The target is a universal stress protein family protein from Pseudomonadota.

Target sequence: MYFKNLLVAVDGSDHAMKALELAVQLEDKFDSNLHILSVYRHYGMFESSHSLVRPRQELAGPDEALRQIAQEIVDMAAKRAEELGATGIKKVVKRGKAARTILEYSKDKGIDCIVMGKRGIGDGGGGLLGSTSNRVATLAHCTCITVK

Starting minibinder: SDQAVIDYALELFQLLRDPLLRIVEEDFELEVSFNFDGDRNSMDIYVRADGSIDISVNIGGKRFDVDPDAR

A model of the two together, with the target as the first chain:
């Protein structure tokens, strides 16, 4: 019950970094195992622009570019967490729909607390509720914390 | 009962108080939402840069403003 297995989902947004900072404080207080996850999605532009002819190499490249960006996001988040005192961090990059992937990973790894930013990069800047954070908070099997 | 949910939320808040205050020391305001006991019970915590805290507990669509220093 005391936040033994924490997941923080990061996407490079300021809200995700605030969520990371809280997760590190929780990890310190409860001696938690901290997982840092970034999910990259299907490159919808290629799917929605089927009439746009691209070389095979170029079409495969966008997925790899998105994966590399997600890896960089997780690496930077882990470095920041270590600067704040976290240890034993598990870095994870997954491909898929963000909310579904977060929920599936959480069940698979026995996550008992999910920490997220209220908004992500794709949600705009206003006071709009992030669709990923809302869906995860609604469907999670465990405590879900959203940071704004 | 509503009071039992409020009591649980306050116990959870006491465990989180210090973690929340430590990240506020960087001069930024926090709003944190916790979902528990399904999607109808939640706690919203507002932490200001001066360390003041407001807590609201939502139970089945009812909102209760709660004193963070209540026993």
């Amino acid at each position: 019950m005391y936040f033994k297995n924490l997941l923080v989902a990061v996407d490079g947004s300021d809200h995700a970094m605030k969520a990371l900072e809280l997760a590190v404080q929780l990890e310190d207080k409860f001696d938690s195992n901290l997982h840092i996850l970034s999910v990259y999605r299907h490159y919808g532009m290629f799917e929605s622009s089927h009439s746009l002819v691209r070389p095979r190499q170029e079409l495969a490249g966008p997925d790899e570019a998105l994966r590399q960006i997600a890896q960089e996001i997780v690496d930077m988040a882990a470095k920041r967490a270590e600067e704040l005192g976290a240890t034993g961090i598990k870095k994870v990059v997954k491909r898929g729909k963000a909310a579904r992937t977060i929920l599936e990973y959480s069940k698979d790894k026995g996550i008992d607390c999910i920490v997220m930013g209220k908004r992500g990069i794709g949600d705009g800047g206003g006071g709009l509720l992030g669709s990923t954070s809302n869906r995860v908070a609604t469907l999670a099997h465990c405590t879900c914390i959203t940071v704004k | 009962s509503d009071q039992a949910v409020i009591d649980y939320a306050l116990e959870l808040f006491q465990l989180l108080r210090d973690p929340l205050l430590r990240i506020v020391e960087e001069d930024f305001e926090l709003e944190v939402s916790f979902n528990f006991d399904g999607d109808r019970n939640s706690m919203d915590i507002y932490v200001r840069a001066d360390g003041s805290i407001d807590i609201s507990v939502n139970i089945g669509g009812k909102r209760f403003d709660v004193d963070p220093d209540a026993r």

All structures and binding effects here are predicted by computer, not measured in a lab.

## Mutant 1: helix and first strand

What happens if the binder changes leucine 20 to isoleucine, leucine 30 to proline, glutamate 31 to aspartate and phenylalanine 34 to arginine? Leu20 rests on target Leu22, Leu30 grazes Val147 and Lys148, Glu31 forms backbone and salt-bridge contacts with Lys148, and Phe34 lies against Ile145.

Predicted binding is weaker, and no reliable pose emerges. Proline, which lacks a backbone NH, may disrupt the pairing between binder and target strands, though any of the four could contribute.

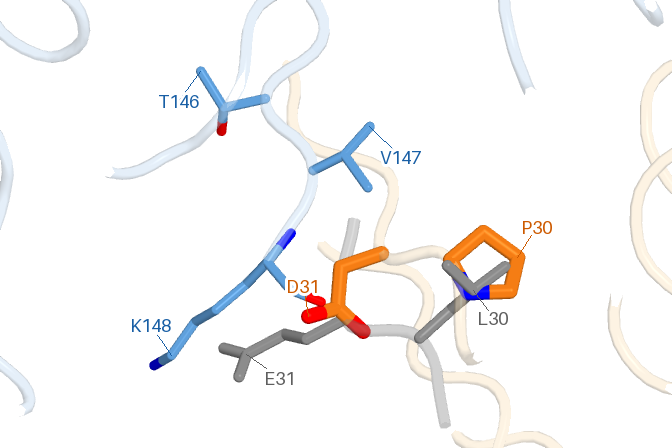
Glutamate 31 to aspartate and leucine 30 to proline, overlaid on the starting pose near target Thr146, Val147 and Lys148, with old side chains gray, new ones orange and target residues blue. The close-ups each come from a single predicted structure, whose polar contacts are dashed; only those that persist from model to model count as bonds in the text.

## Mutant 2: two helix leucines

Binder Leu12 and Leu16 both lean on target Phe3. What about leucine 12 to tyrosine with leucine 16 to serine?

Predicted affinity falls, leaving no trustworthy pose. Small, polar serine probably covers this greasy patch poorly, and tyrosine may be too bulky.

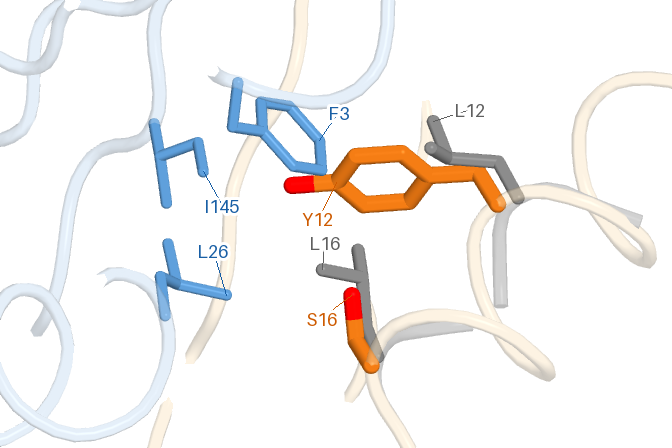
Leucine 12 to tyrosine and leucine 16 to serine, overlaid near target Phe3, Leu26 and Ile145.

## Mutant 3: helix and loop

How does the binder take leucine 12 to valine and glutamate 26 to arginine? Leu12 touches target Phe3, while Glu26 has no stable partner.

Predicted binding barely moves. Val12 loses the contact and Arg26 sits near the like-charged target Arg80, apparently at little cost.

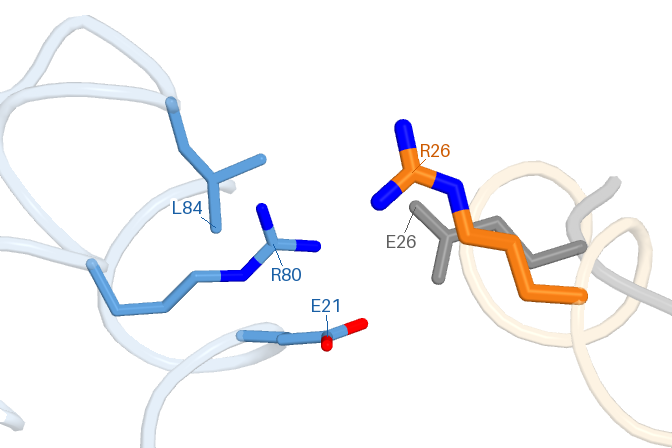
Glutamate 26 to arginine, with target Glu21, Arg80 and Leu84.

## Mutant 4: along the interface

What comes of leucine 16 to phenylalanine, arginine 22 to glutamine, valine 32 to leucine and serine 33 to lysine? On the target, Leu16 meets Phe3, Arg22 hydrogen-bonds to Gln25, Val32 skims Leu22 and residues 145–147, and Ser33 pairs with Thr146's backbone.

The predicted effect is negative. Phe16 reaches target Phe3, Leu26 and Phe30, but the binder shifts, Gln22 only brushes Gln25, and binder positions 31, 33 and 35 lose their backbone bonds. Broken strand pairing likely outweighs the extra packing.

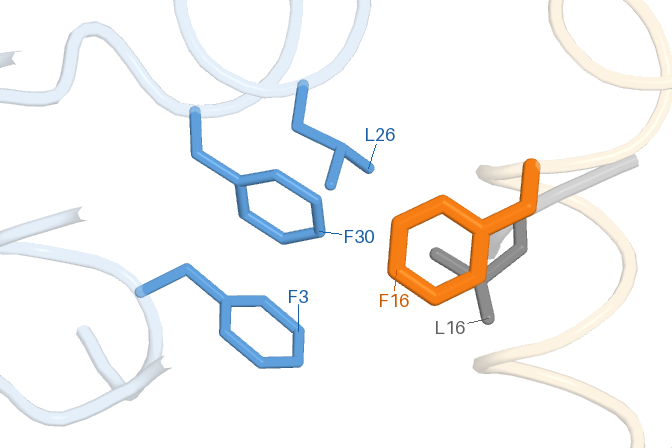
Leucine 16 to phenylalanine, with target Phe3, Leu26 and Phe30.

## Mutant 5: positions 12 and 26

Do leucine 12 to methionine and glutamate 26 to leucine matter? The former position touches target Phe3; the latter has no lasting contact.

Predicted affinity is about level. Flexible Met12 reaches target Tyr2 and Phe3, while Leu26 grazes Glu21 and Leu84. Both contacts seem peripheral.

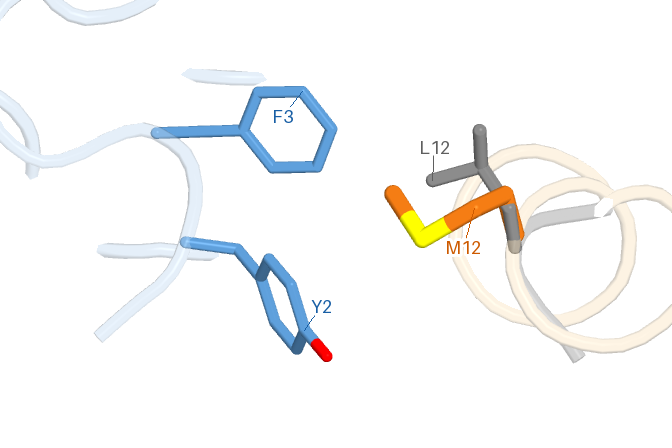
Leucine 12 to methionine, with target Tyr2 and Phe3.

## Mutant 6: a charge on the helix

Binder Leu15 contacts target Tyr2 and Phe30, and Ser33 bonds to Thr146's backbone. What follows from leucine 15 to glutamate and serine 33 to alanine?

The predicted effect is neutral. Glu15 forms a salt bridge with target Lys29, perhaps offsetting lost packing on Tyr2 and Phe3. Ala33 keeps the backbone bond, which needs no hydroxyl.

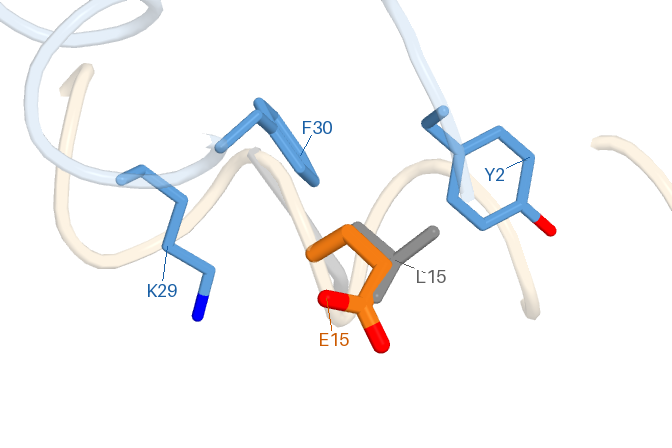
Leucine 15 to glutamate, with target Tyr2, Lys29 and Phe30.

## Mutant 7: two basic residues

What do glutamate 25 to arginine and leucine 30 to lysine do? Binder Glu25 has no steady partner, and Leu30 only brushes target Val147 and Lys148.

Predicted binding is much stronger, and this mutant becomes the incumbent. Arg25 forms a salt bridge with target Glu21, while Lys30 lies against Leu22 and Val147. The binder resettles, its strand slipping two residues along the target's and its Leu16 reaching target Leu26 and Ile145. Charge pairing and a snugger fit may both help.

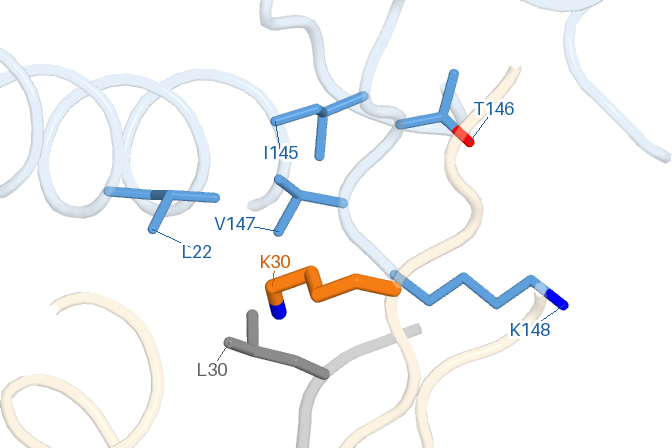
Leucine 30 to lysine, the old binder overlaid on the new pose, near target Leu22, Val147 and Lys148.

## Mutant 8: two arginines and more

How does the incumbent respond to leucine 20 to asparagine, arginine 25 to glycine, serine 33 to methionine and arginine 40 to methionine? Leu20 touches target Leu22, Arg25 pairs with Glu21, and Ser33 now meets Ala137 and Cys144. Arg40 hydrogen-bonds to the backbone of target Ala137, Ala140 and Cys142.

Predicted affinity falls sharply, with no dependable pose. Removing a hydrophobic contact, a salt bridge and Arg40's hydrogen bonds together is probably too much.

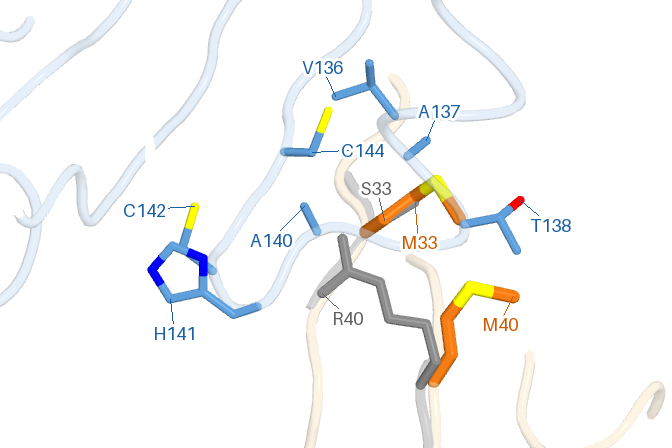
Arginine 40 and serine 33 to methionine, overlaid near target Ala137, Ala140, Cys142 and Cys144.

## Mutant 9: helix, strand and loop

What if the binder takes leucine 15 to alanine, glutamate 29 to arginine, lysine 30 to valine and glycine 60 to aspartate? Leu15 touches target Phe3 and Phe30, Glu29 forms a salt bridge with Lys148, Lys30 contacts Leu22 and Val147, and Gly60 has no partner.

Predicted affinity rises greatly, making this the new incumbent. Ala15 nestles against target Met1 and Phe30 and makes a backbone hydrogen bond to Lys29. Arg29 pairs with Lys148's backbone despite their like charges, strand-friendly Val30 covers Ile145 and Val147, and Asp60 stays clear. Binder Ile23 and Phe28 also reach target Lys18. Smaller side chains may allow a closer approach, but no mutation can take sole credit.

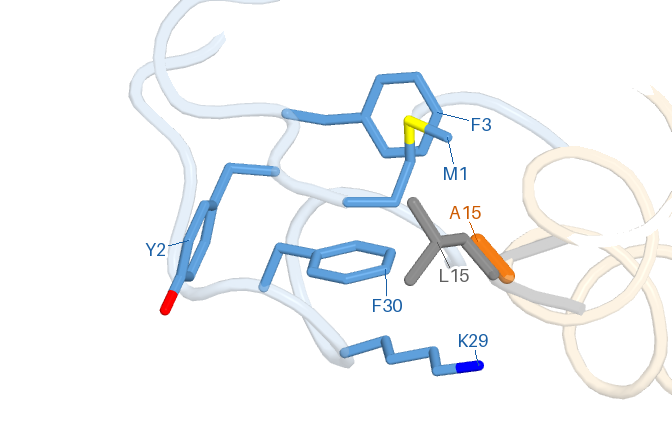
Leucine 15 to alanine, with target Met1, Phe3, Lys29 and Phe30.

## Mutant 10: the helix proline

Binder Glu11 grazes target Met1, and Pro19 sits against Gln25, Leu26 and Lys29. Do glutamate 11 to glutamine and proline 19 to alanine make a difference?

Predicted binding holds steady. Gln11 has no stable contact and Ala19 keeps target Gln25 and Leu26, so proline's ring seems dispensable.

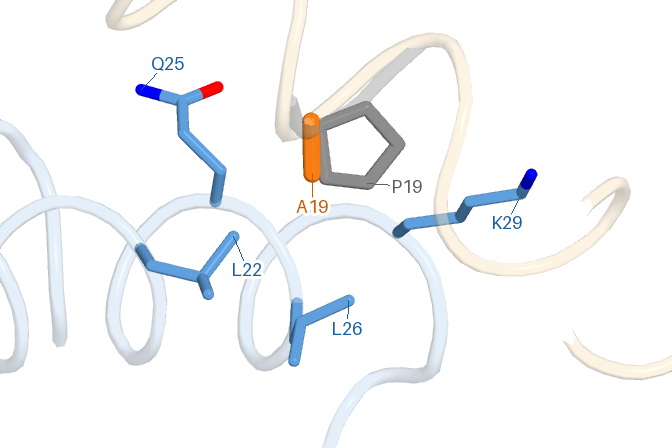
Proline 19 to alanine, with target Gln25, Leu26 and Lys29.

## Mutant 11: two aromatic rings

How do leucine 12 to phenylalanine and isoleucine 23 to tyrosine fare? Leu12 touches target Met1 and Phe3, while Ile23 contacts Lys18, Glu21 and Leu22.

Predicted binding weakens. Phe12 meets target Phe3 and Thr143, and Tyr23 hydrogen-bonds to Lys18's backbone, but binder Tyr8, Ala15 and Leu16 each lose a contact. The rings may keep the helix from seating closely.

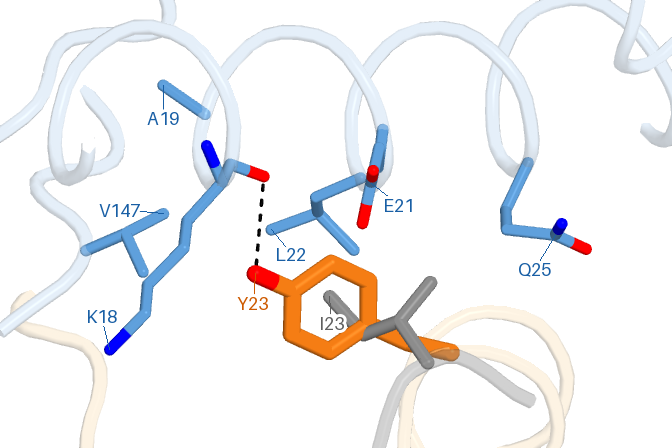
Isoleucine 23 to tyrosine, with target Lys18, Glu21 and Leu22.

## Mutant 12: two reversions

What about alanine 15 to leucine and arginine 29 to glutamate? Ala15 contacts target Met1, Lys29 and Phe30, and Arg29 pairs with Lys148's backbone.

The predicted effect is strongly negative. Leu15 swaps target Met1 for Tyr2, Glu29 loses the backbone bond, and binder Ile23 leaves target Lys18. Leucine's bulk may displace the binder; charge alone would have favored glutamate.

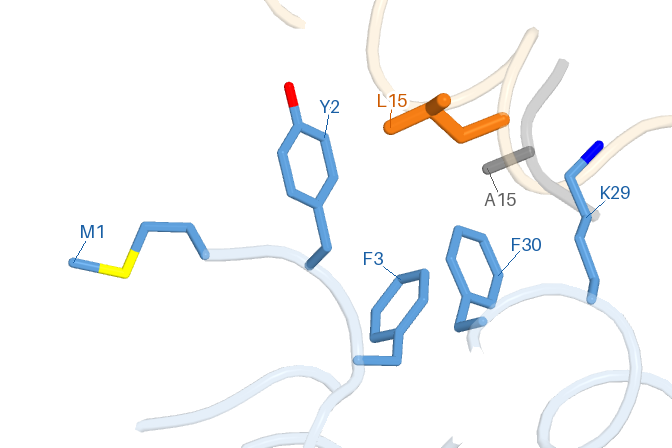
Alanine 15 to leucine, with target Met1, Tyr2, Lys29 and Phe30.

## Mutant 13: two hydrophobic swaps

Binder Gln14 brushes target Lys29, and Arg29 lies along Lys148. What do glutamine 14 to isoleucine and arginine 29 to leucine bring?

Predicted affinity hardly changes. Ile14 stays marginal, and Leu29 retains the packing and backbone bond with target Lys148, suggesting that positive charge is unnecessary here.

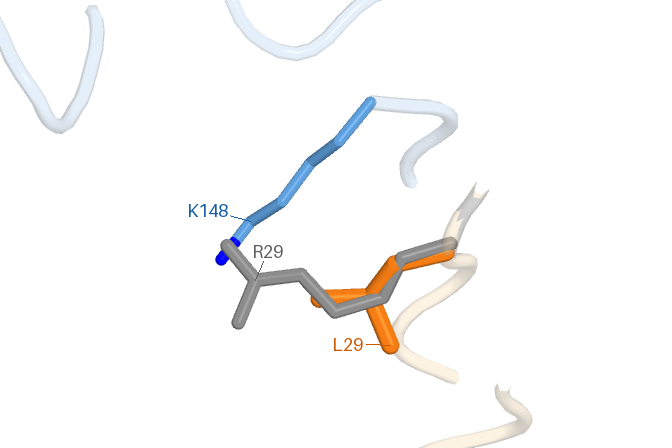
Arginine 29 to leucine, with target Lys148.

## Mutant 14: around the turn

What results from glutamate 11 to leucine, isoleucine 23 to valine, phenylalanine 28 to aspartate and valine 30 to tyrosine? Glu11 skims target Met1, Ile23 and Phe28 both touch Lys18, and Val30 covers Ile145 and Val147.

Predicted binding is far weaker, without a credible pose. Tyrosine may crowd the strand interface, while Val23 and Asp28 offer less hydrophobic surface.

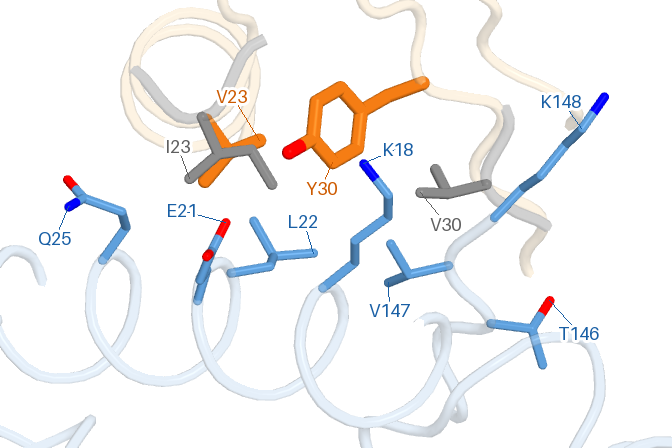
Isoleucine 23 to valine and valine 30 to tyrosine, overlaid near target Lys18, Leu22 and Val147.

## Mutant 15: two lysines

Binder Glu31 pairs with target Thr146's backbone and Lys148's charge, while Arg40 bonds to the backbone of Ala137, Thr138, Ala140 and Cys142. How do glutamate 31 to lysine and arginine 40 to lysine compare?

The predicted effect is negligible. Lys31 loses the salt bridge but keeps its backbone bond, and Lys40 still bonds to target Ala137 and Ala140. Either basic residue seems to suit the carbonyls at this helix end.

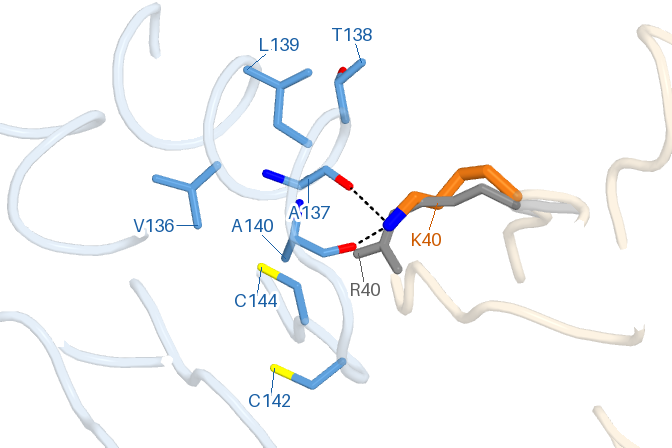
Arginine 40 to lysine, with target Ala137, Thr138, Ala140 and Cys142.

## Mutant 16: strand and tail

Does serine 33 to alanine with arginine 71 to asparagine change anything? Ser33 touches target Ala137 and pairs with Cys144's backbone; Arg71 has no regular contact.

Predicted binding stays much the same. Ala33 preserves both contacts, again suggesting the hydroxyl is optional, and Asn71 remains uninvolved.

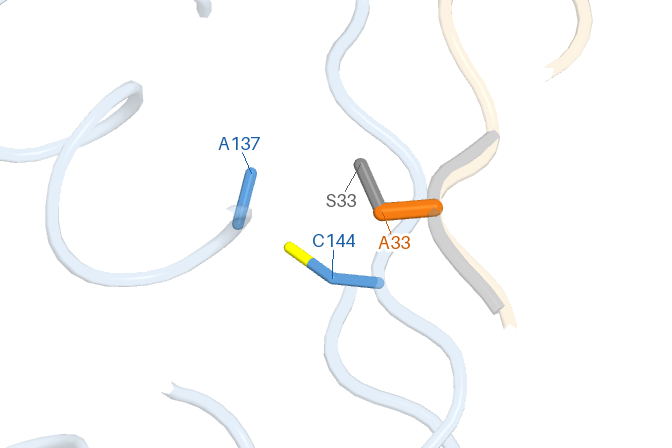
Serine 33 to alanine, with target Ala137 and Cys144.

## Mutant 17: positions 12 and 22

Binder Leu12 rests on target Met1 and Phe3, and Arg22 on Gln25. What of leucine 12 to valine and arginine 22 to leucine?

Predicted affinity is essentially unchanged. Val12 merely grazes target Tyr2, but binder Ala15 picks up Phe3, perhaps compensating. Leu22 still contacts target Gln25.

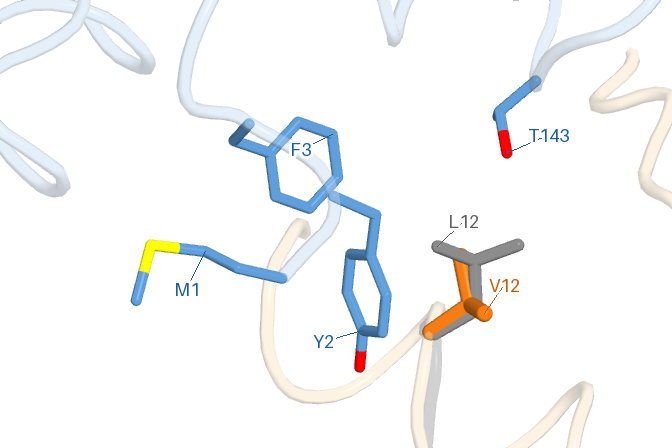
Leucine 12 to valine, with target Met1, Tyr2 and Phe3.

## Mutant 18: along the strand

How do arginine 29 to leucine and serine 33 to aspartate play out? The old residues pair with the backbones of target Lys148 and Cys144, respectively.

The predicted effect is neutral. Both bonds survive and Asp33 still touches target Ala137, so backbone pairing probably matters most here.

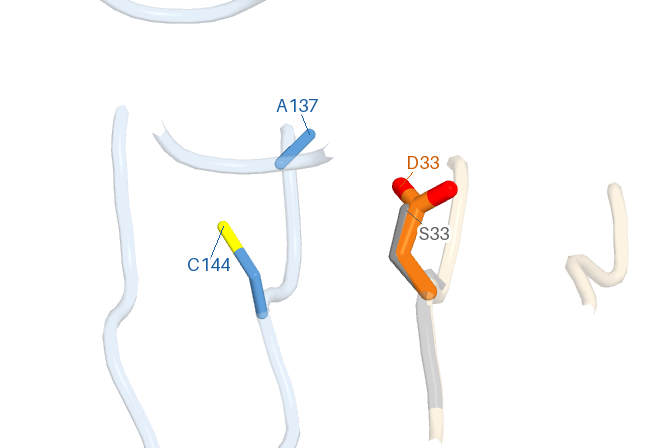
Serine 33 to aspartate, with target Ala137 and Cys144.

## What the target wants

Mutant 9 is the best overall, with predicted binding far stronger than the starting design's. It carries Ala15, Arg25, Arg29, Val30 and Asp60.

Final sequence: SDQAVIDYALELFQALRDPLLRIVREDFRVEVSFNFDGDRNSMDIYVRADGSIDISVNIDGKRFDVDPDAR

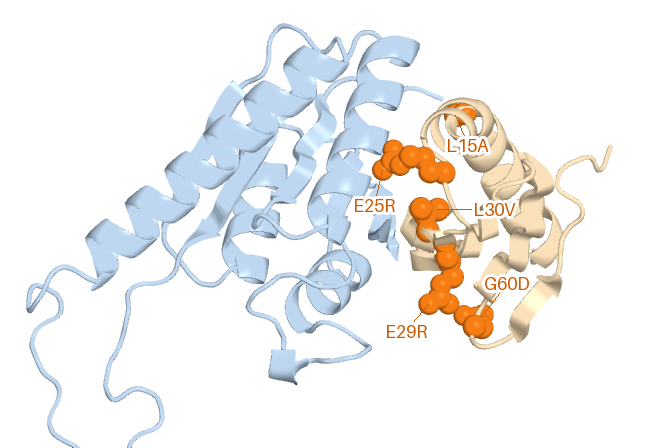
The final complex, with the target pale blue, the binder pale orange and side chains that differ from the start as orange spheres.

The predictions favor a binder strand whose positions 29, 31 and 33 pair with the backbones of target Lys148, Thr146 and Cys144. Arginine or leucine serves at 29, valine at 30, and a short side chain at 33.

On the binder's helix, they favor a small residue at 15 and aliphatic ones at 16, 20 and 23, against the target surface spanning Phe3, Leu22, Leu26 and Phe30. Nearby, Phe28 rests on target Lys18. Two basic residues appear to complete the interface: Arg25 opposite target Glu21, and arginine or lysine at 40 for the backbone around target Ala137 and Ala140.

The predictions argue against aromatic rings at binder positions 12, 16, 23 and 30, proline at 30, long side chains at 33, polar residues at 16 or 20, and restoring Leu15 and Glu29 together. Each was tried alongside other mutations, so these warnings are inferences.